User: The target is a DinB-like domain-containing protein from Paenibacillus.

Target sequence: MKEIAVRIHDRTYEIASLLEPVNETLLARRPGADKWSVNEILGHLCDSALNNLPRFIVTRYAEQPAVFQPYKQNEWVAVQDYRHTPSKEIIVLWGSLNRQVARVIASVTPEQGDLLCKIGEHEPVTLRWLIEDYEEHMEHHLGQILRLKERLEGEI

Starting binder sequence: GEEEFLAEMRALLRQARATGSPGVALELVEEAQAAKARFIRENAEDPDLIFEALRWGNATLKMAERVVEEYRAGRTPTLQ

Co-folded model of the target and the binder:
Amino acid sequence: MKEIAVRIHDRTYEIASLLEPVNETLLARRPGADKWSVNEILGHLCDSALNNLPRFIVTRYAEQPAVFQPYKQNEWVAVQDYRHTPSKEIIVLWGSLNRQVARVIASVTPEQGDLLCKIGEHEPVTLRWLIEDYEEHMEHHLGQILRLKERLEGEI
Amino acid sequence: GEEEFLAEMRALLRQARATGSPGVALELVEEAQAAKARFIRENAEDPDLIFEALRWGNATLKMAERVVEEYRAGRTPTLQ
Repeated sequence: MKEIAVRIHDRTYEIASLLEPVNETLLARRPGADKWSVNEILGHLCDSALNNLPRFIVTRYAEQPAVFQPYKQNEWVAVQDYRHTPSKEIIVLWGSLNRQVARVIASVTPEQGDLLCKIGEHEPVTLRWLIEDYEEHMEHHLGQILRLKERLEGEI
Repeated sequence: GEEEFLAEMRALLRQARATGSPGVALELVEEAQAAKARFIRENAEDPDLIFEALRWGNATLKMAERVVEEYRAGRTPTLQ
């Protein structure tokens, strides 16, 4: 899984360089009722790291299939209070969490990639699939962040 | 909604694994593809919901497609 790990690692620095110079008021602004701000979307990606890092670790030593529960993403973003957290702190948290995720992913062997995870009611998936899904989910939301940032900058 | 869609996809996969017939398994894959298309049409105004549901829905569909491949190769599919 080294290629995914390198992509995640490098992405942490790319995103930090794009977001650190942006006005914090813009990054905190919600684009509409019941829509997350950039801060909240990035915070959700922190929560994704916090919930998936244990899955990537525990699956490698637990009895198969390793069993996990899903988490309630909206409740997590609210309790973490990313809405009122300085953007710089969220950027640092996300980058640090994901560099550690990348380190753990980098050591997953091809054989370990075939180990099974069961998340809630879903059919069991391989650890490899879960890691690939983690990156895909991360990139989906990073795309959402960059489009939202661009939209909000255009409105100023 | 999403929960009903994902439950339907899981049920179709279980039936495909249980049938022993490559022809029946293929029909069940086609039903799963139709369920996916219907879910997308019914939720077209909410692309984030579609993305989240299809992360798991597509995984389940691929498992069902592999069941058909296993039957065609003369193997017994897994019942996981």

All structures and outcomes here are computed predictions rather than measurements.

What does the swap L13->A do to the binder?

Expert: It is predicted to be deleterious. L13, in the binder's first helix, rests against target E123, and with alanine the binder can no longer be placed reliably. A methyl group is probably too short to preserve that contact. The starting design remains the incumbent, the best design so far, on which each variant is built.

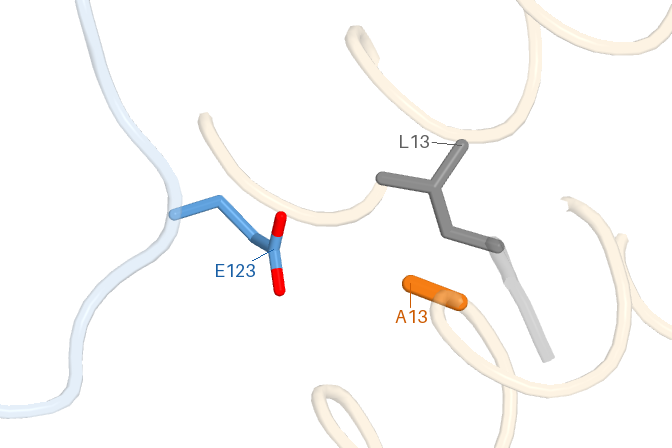
L13->A beside target E123, with the old side chain in gray, the new one in orange and the target in blue. The close-ups each come from a single predicted structure, whose polar contacts are dashed; the text follows the consensus of the predictions, so the two can differ.

User: How about D48->A, in the third helix?

Expert: That brings a large predicted loss. Binder D48 only grazes target H140 and Q144, yet the alanine variant has no dependable docking. A polar group may matter near these residues, though such light contact hardly explains the size of the effect.

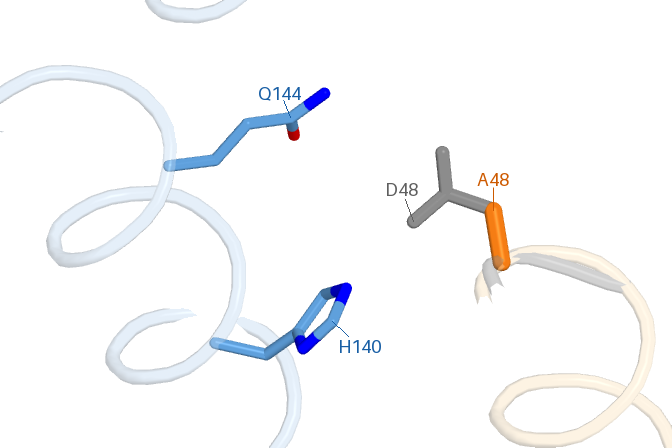
D48->A, overlaid on the incumbent's pose, with target H140 and Q144.

User: What happens with R10->E and W56->I together?

Expert: The pair is predicted to be strongly deleterious. Binder R10 lies against target E121 and E123, while W56, in the third helix, nestles among target I119, H122, V125 and W129 and hydrogen-bonds to H122. After the swaps, the binding mode is uncertain. Glutamate may be repelled by the acidic loop, and isoleucine lacks tryptophan's broad ring and NH donor, but the two effects cannot be separated here.

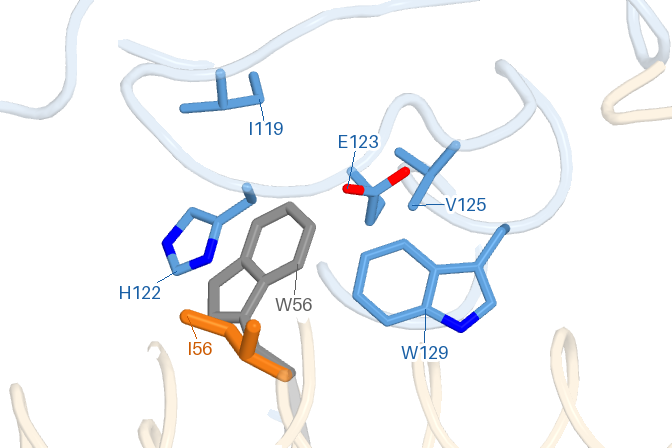
W56->I, overlaid on the incumbent's pose, with target I119, H122, E123, V125 and W129.

User: And M63->V?

Expert: This is a predicted loss. M63 reaches from the binder's third helix to target E123, whereas the valine variant has no clear placement. A short, branched side chain probably cannot match methionine's flexible reach, and it also suits a helix less well.

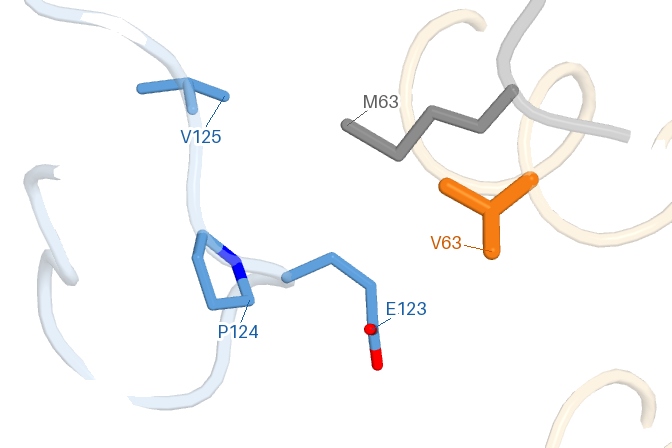
M63->V with target E123, P124 and V125.

User: What does D48->E do?

Expert: On the starting design, it is predicted to be strongly deleterious. Aspartate's glancing contact with target H140 and Q144 gives way to an uncertain complex. The charge is unchanged, so the extra length may fit poorly in this setting.

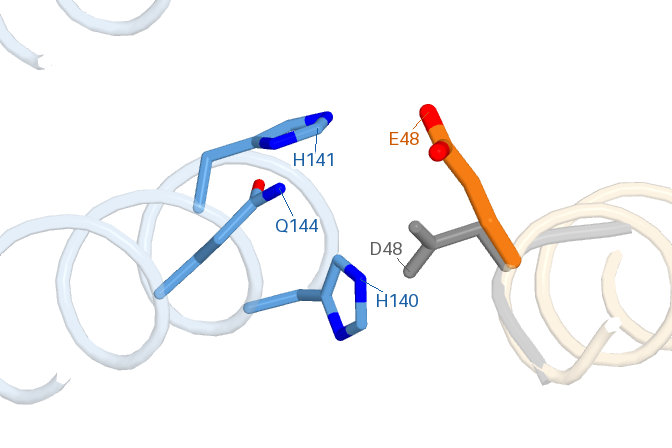
D48->E, overlaid on the incumbent's pose, with target H140, H141 and Q144.

User: How does Q80->W fare?

Expert: The predicted loss is large. Q80 ends the binder in a loop and only brushes target E123, and with tryptophan no trustworthy arrangement emerges. A bulky ring may be awkward beside the target's acidic loop, but the contacts offer little explanation.

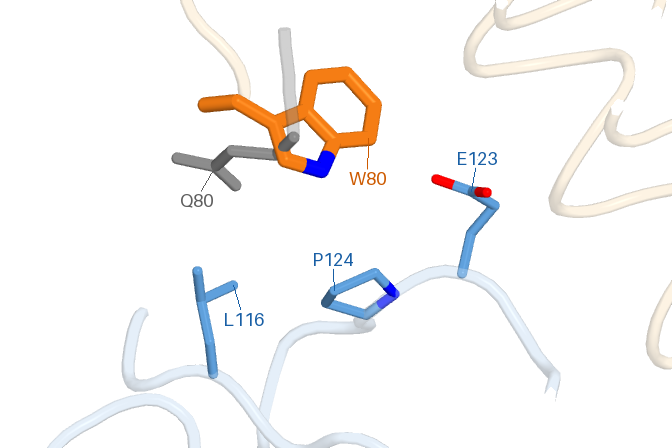
Q80->W, overlaid on the incumbent's pose, with target L116, E123 and P124.

User: What about F51->Y?

Expert: It is predicted to be beneficial. F51, in the binder's third helix, lies against target H137 and H140. Tyrosine keeps those contacts and adds a hydrogen bond to the backbone of H137. The gain plausibly comes from retaining the aromatic ring while offering a hydroxyl to this polar stretch of target helix. This variant becomes the incumbent.

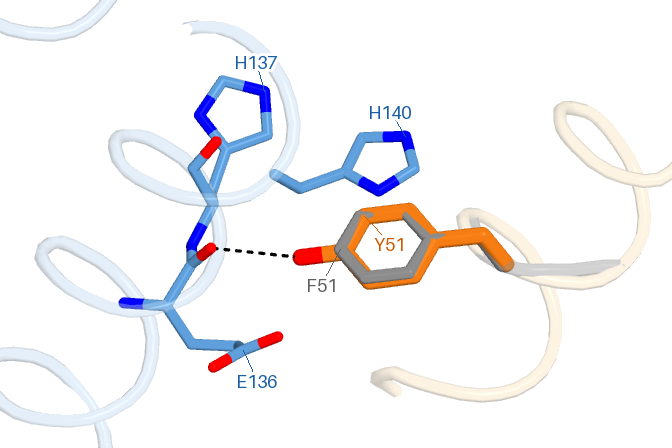
F51->Y with target E136, H137 and H140.

User: What comes of combining L26->E and A35->L?

Expert: Together they give a predicted loss, so neither is kept. Both sit in the binder's second helix, without persistent target contact before or after. An effect on the binder's own fold is possible, but the interface does not explain the result.

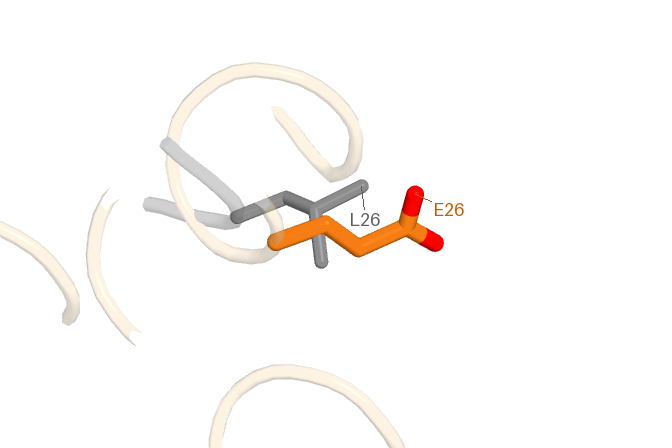
L26->E, with no target residue near enough to be drawn.

User: And W56->V?

Expert: Valine is predicted to be strongly deleterious. Tryptophan spans target I119, H122, V125 and W129, and without it the binder's position becomes doubtful. Valine is hydrophobic too, so the site appears to need more than that, probably the ring's breadth, its hydrogen bond to H122, or both.

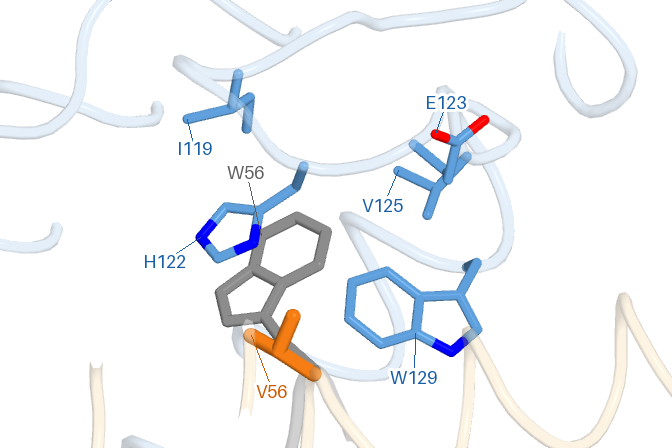
W56->V, overlaid on the incumbent's pose, with target I119, H122, E123, V125 and W129.

User: What is the effect of L13->K?

Expert: A large loss is predicted. Lysine could in principle pair with target E123, which the leucine touches, but no reliable complex results. Leucine's nonpolar bulk seems to count for more here than a complementary charge.

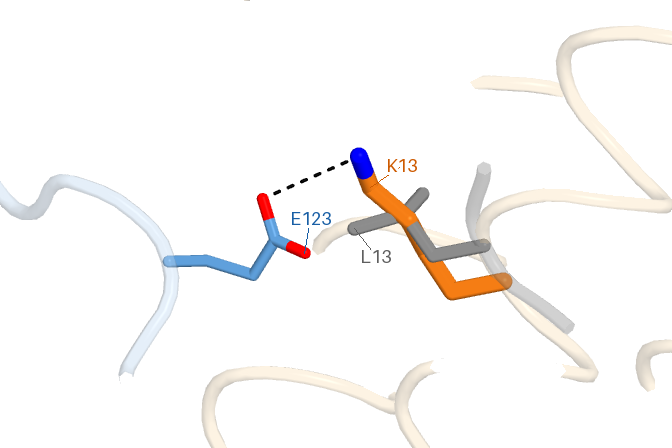
L13->K with target E123.

User: And L13->R?

Expert: Arginine is also predicted to be strongly deleterious. Leucine's contact with target E123 again gives way to uncertain docking. Taken with alanine and lysine, this suggests that the position needs both size and hydrophobicity, perhaps partly to support the binder's own helices.

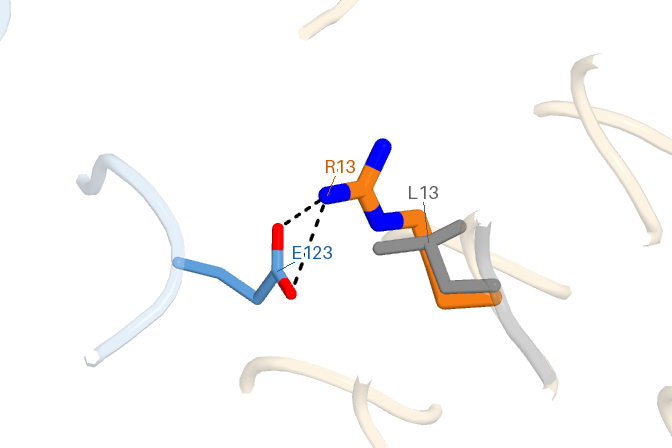
L13->R with target E123.

User: How does R10->N compare with the incumbent?

Expert: It comes out as a predicted loss. In the incumbent, binder R10 hydrogen-bonds to the backbone of target E121 and leans on E121 and H122. Asparagine only skims E121 and E123, probably because it is too short to grip the loop. Elsewhere, binder Y51 gains packing and a hydrogen bond with target E136, which evidently does not compensate.

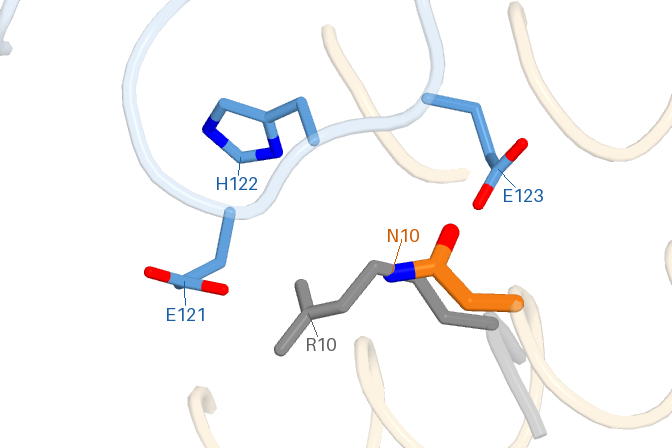
R10->N with target E121, H122 and E123.

User: What about R55->Y?

Expert: That swap is predicted to be strongly deleterious. R55, in the binder's third helix, forms a salt bridge with target D133 and lies against H137. The tyrosine variant has no well-defined placement, plausibly because a neutral, rigid ring cannot replace that charge pair.

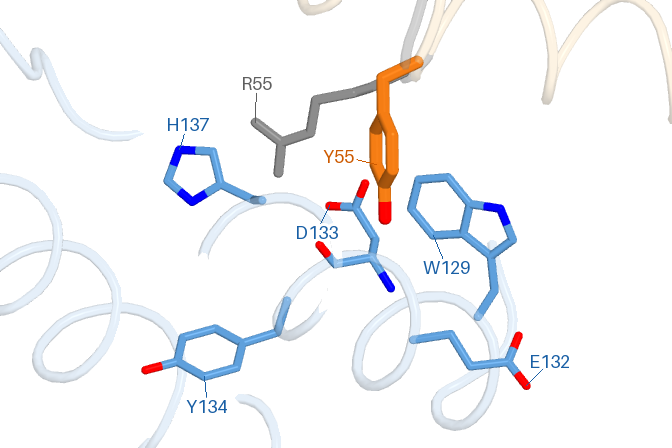
R55->Y, overlaid on the incumbent's pose, with target W129, E132, D133, Y134 and H137.

User: What do R14->H and D48->E do together?

Expert: They yield a predicted gain, and both join Y51 in the incumbent. In the binder's first helix, R14 only grazes target E123, whereas H14 sits against it and hydrogen-bonds to it. Binder E48 forms a hydrogen bond to target H140, which the shorter aspartate merely brushes. Binder Y51 also gains packing against target E136, which is now its hydrogen-bond partner.

Firmer contact with both the target's loop and its helix may explain the gain, but neither swap can take the credit alone. D48->E by itself is a large predicted loss on the starting design, so its effect seems to depend on H14, Y51 or both.

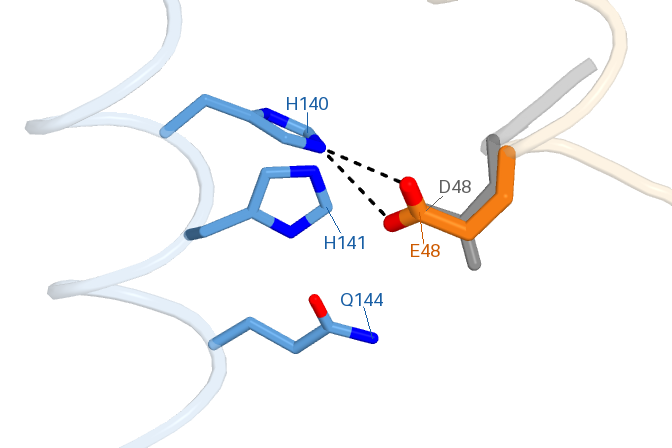
D48->E with target H140, H141 and Q144.

User: How about R55->W with W56->F?

Expert: This variant is predicted to be strongly deleterious, and its docking is unresolved. Tryptophan at binder position 55 cannot form the salt bridge to target D133. Phenylalanine at 56 offers a smaller ring to the patch around target W129 and cannot make the hydrogen bond to H122. Either change could be responsible.

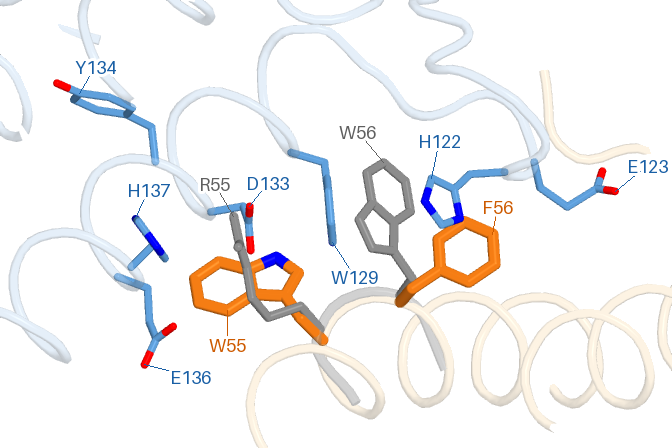
W56->F and R55->W, overlaid on the incumbent's pose, with target H122, E123, W129, D133, Y134, E136 and H137.

User: And Y51->N with R55->Y?

Expert: The result is a large predicted loss. Binder Y51 lies along target E136, H137 and H140 and hydrogen-bonds to E136, while R55 pairs with target D133. With both replaced, no convincing complex forms. R55->Y is already strongly deleterious alone in the predictions, so the cost of removing the ring at 51 is unclear.

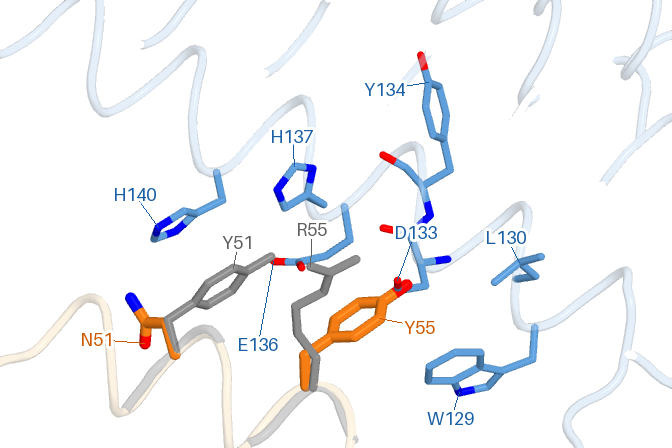
Y51->N and R55->Y, overlaid on the incumbent's pose, with target W129, L130, D133, Y134, E136, H137 and H140.

User: What does E31->Q do?

Expert: It is predicted to be beneficial, and Q31 is carried into the incumbent. Neither residue makes lasting target contact from this spot in the binder's second helix, so the contacts do not explain the gain. Removing a negative charge might ease long-range repulsion from the acidic target site.

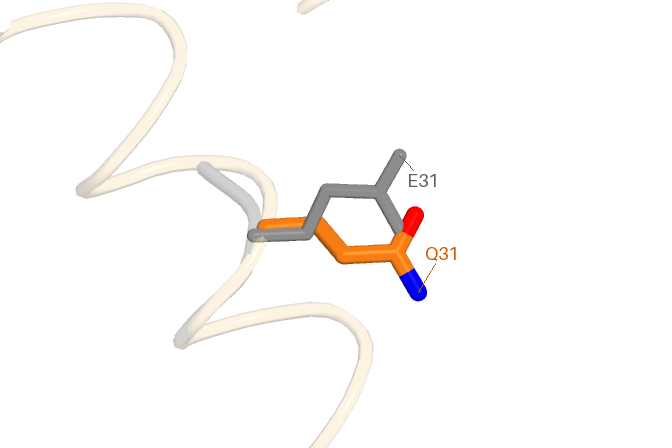
E31->Q, with no target residue near enough to be drawn.

User: What happens with L13->K and A59->R?

Expert: A large predicted loss follows. Binder L13 touches target E123, and A59, in the third helix, fits against target W129, but the variant cannot be positioned with any certainty. Arginine may crowd W129, although L13->K alone gives a large predicted loss and could account for this one.

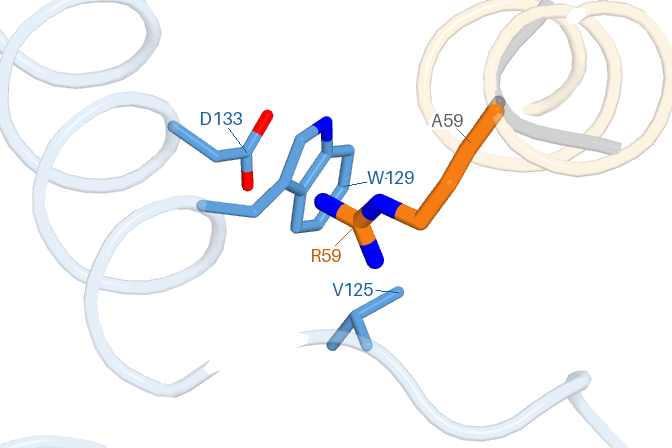
A59->R, overlaid on the incumbent's pose, with target V125, W129 and D133.

User: And E48->T with Y51->N?

Expert: These are predicted to be strongly deleterious together. The incumbent's hydrogen bonds from E48 to target H140 and from Y51 to target E136 give way to an ill-defined complex. Both replacements are polar but shorter, so they may fail to reach the target helix, and asparagine also gives up the ring's packing. Their separate shares are unknown.

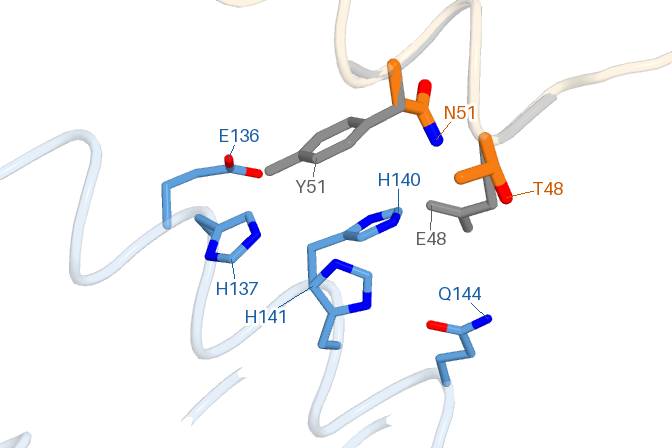
Y51->N and E48->T, overlaid on the incumbent's pose, with target E136, H137, H140, H141 and Q144.

User: Which design is best overall?

Expert: It is the incumbent carrying R14->H, E31->Q, D48->E and F51->Y, a large predicted gain over the start with a confidently modelled interface.

Its sequence: GEEEFLAEMRALLHQARATGSPGVALELVEQAQAAKARFIRENAEDPELIYEALRWGNATLKMAERVVEEYRAGRTPTLQ

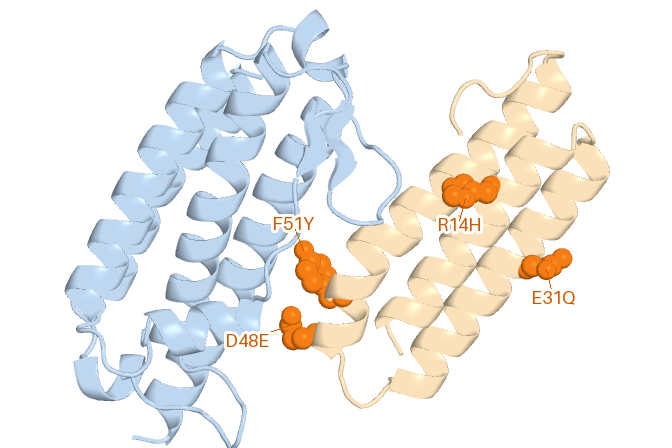
The whole final complex, with the target in pale blue, the binder in pale orange and the side chains that differ from the start as orange spheres.

User: What does this target want from a binder?

Expert: The predictions favor a binder that holds both the target's acidic loop around E123 and its helical surface from W129 to H140.

From the binder's first helix, they favor a long hydrogen-bond donor, R10, reaching the backbone of target E121. Target E123 is met by the binder's hydrophobic L13, a hydrogen bond from H14 and a salt bridge from R17, though no variant tests R17.

From the third helix, they favor the broad ring of W56 among target I119, H122, V125 and W129, positive R55 opposite target D133, and the ring and hydroxyl of Y51 along target E136, H137 and H140. Flexible M63 reaches target E123, and small A59 sits against target W129. E48 hydrogen-bonds to target H140, but has support only alongside H14 and Y51. Away from the interface, neutral glutamine is preferred to glutamate at binder position 31.

In the binder, the predictions argue against shortening R10 or M63, shrinking W56, placing alanine or a positive charge at 13, trading R55 for an aromatic ring, and putting alanine at 48 or tryptophan at 80.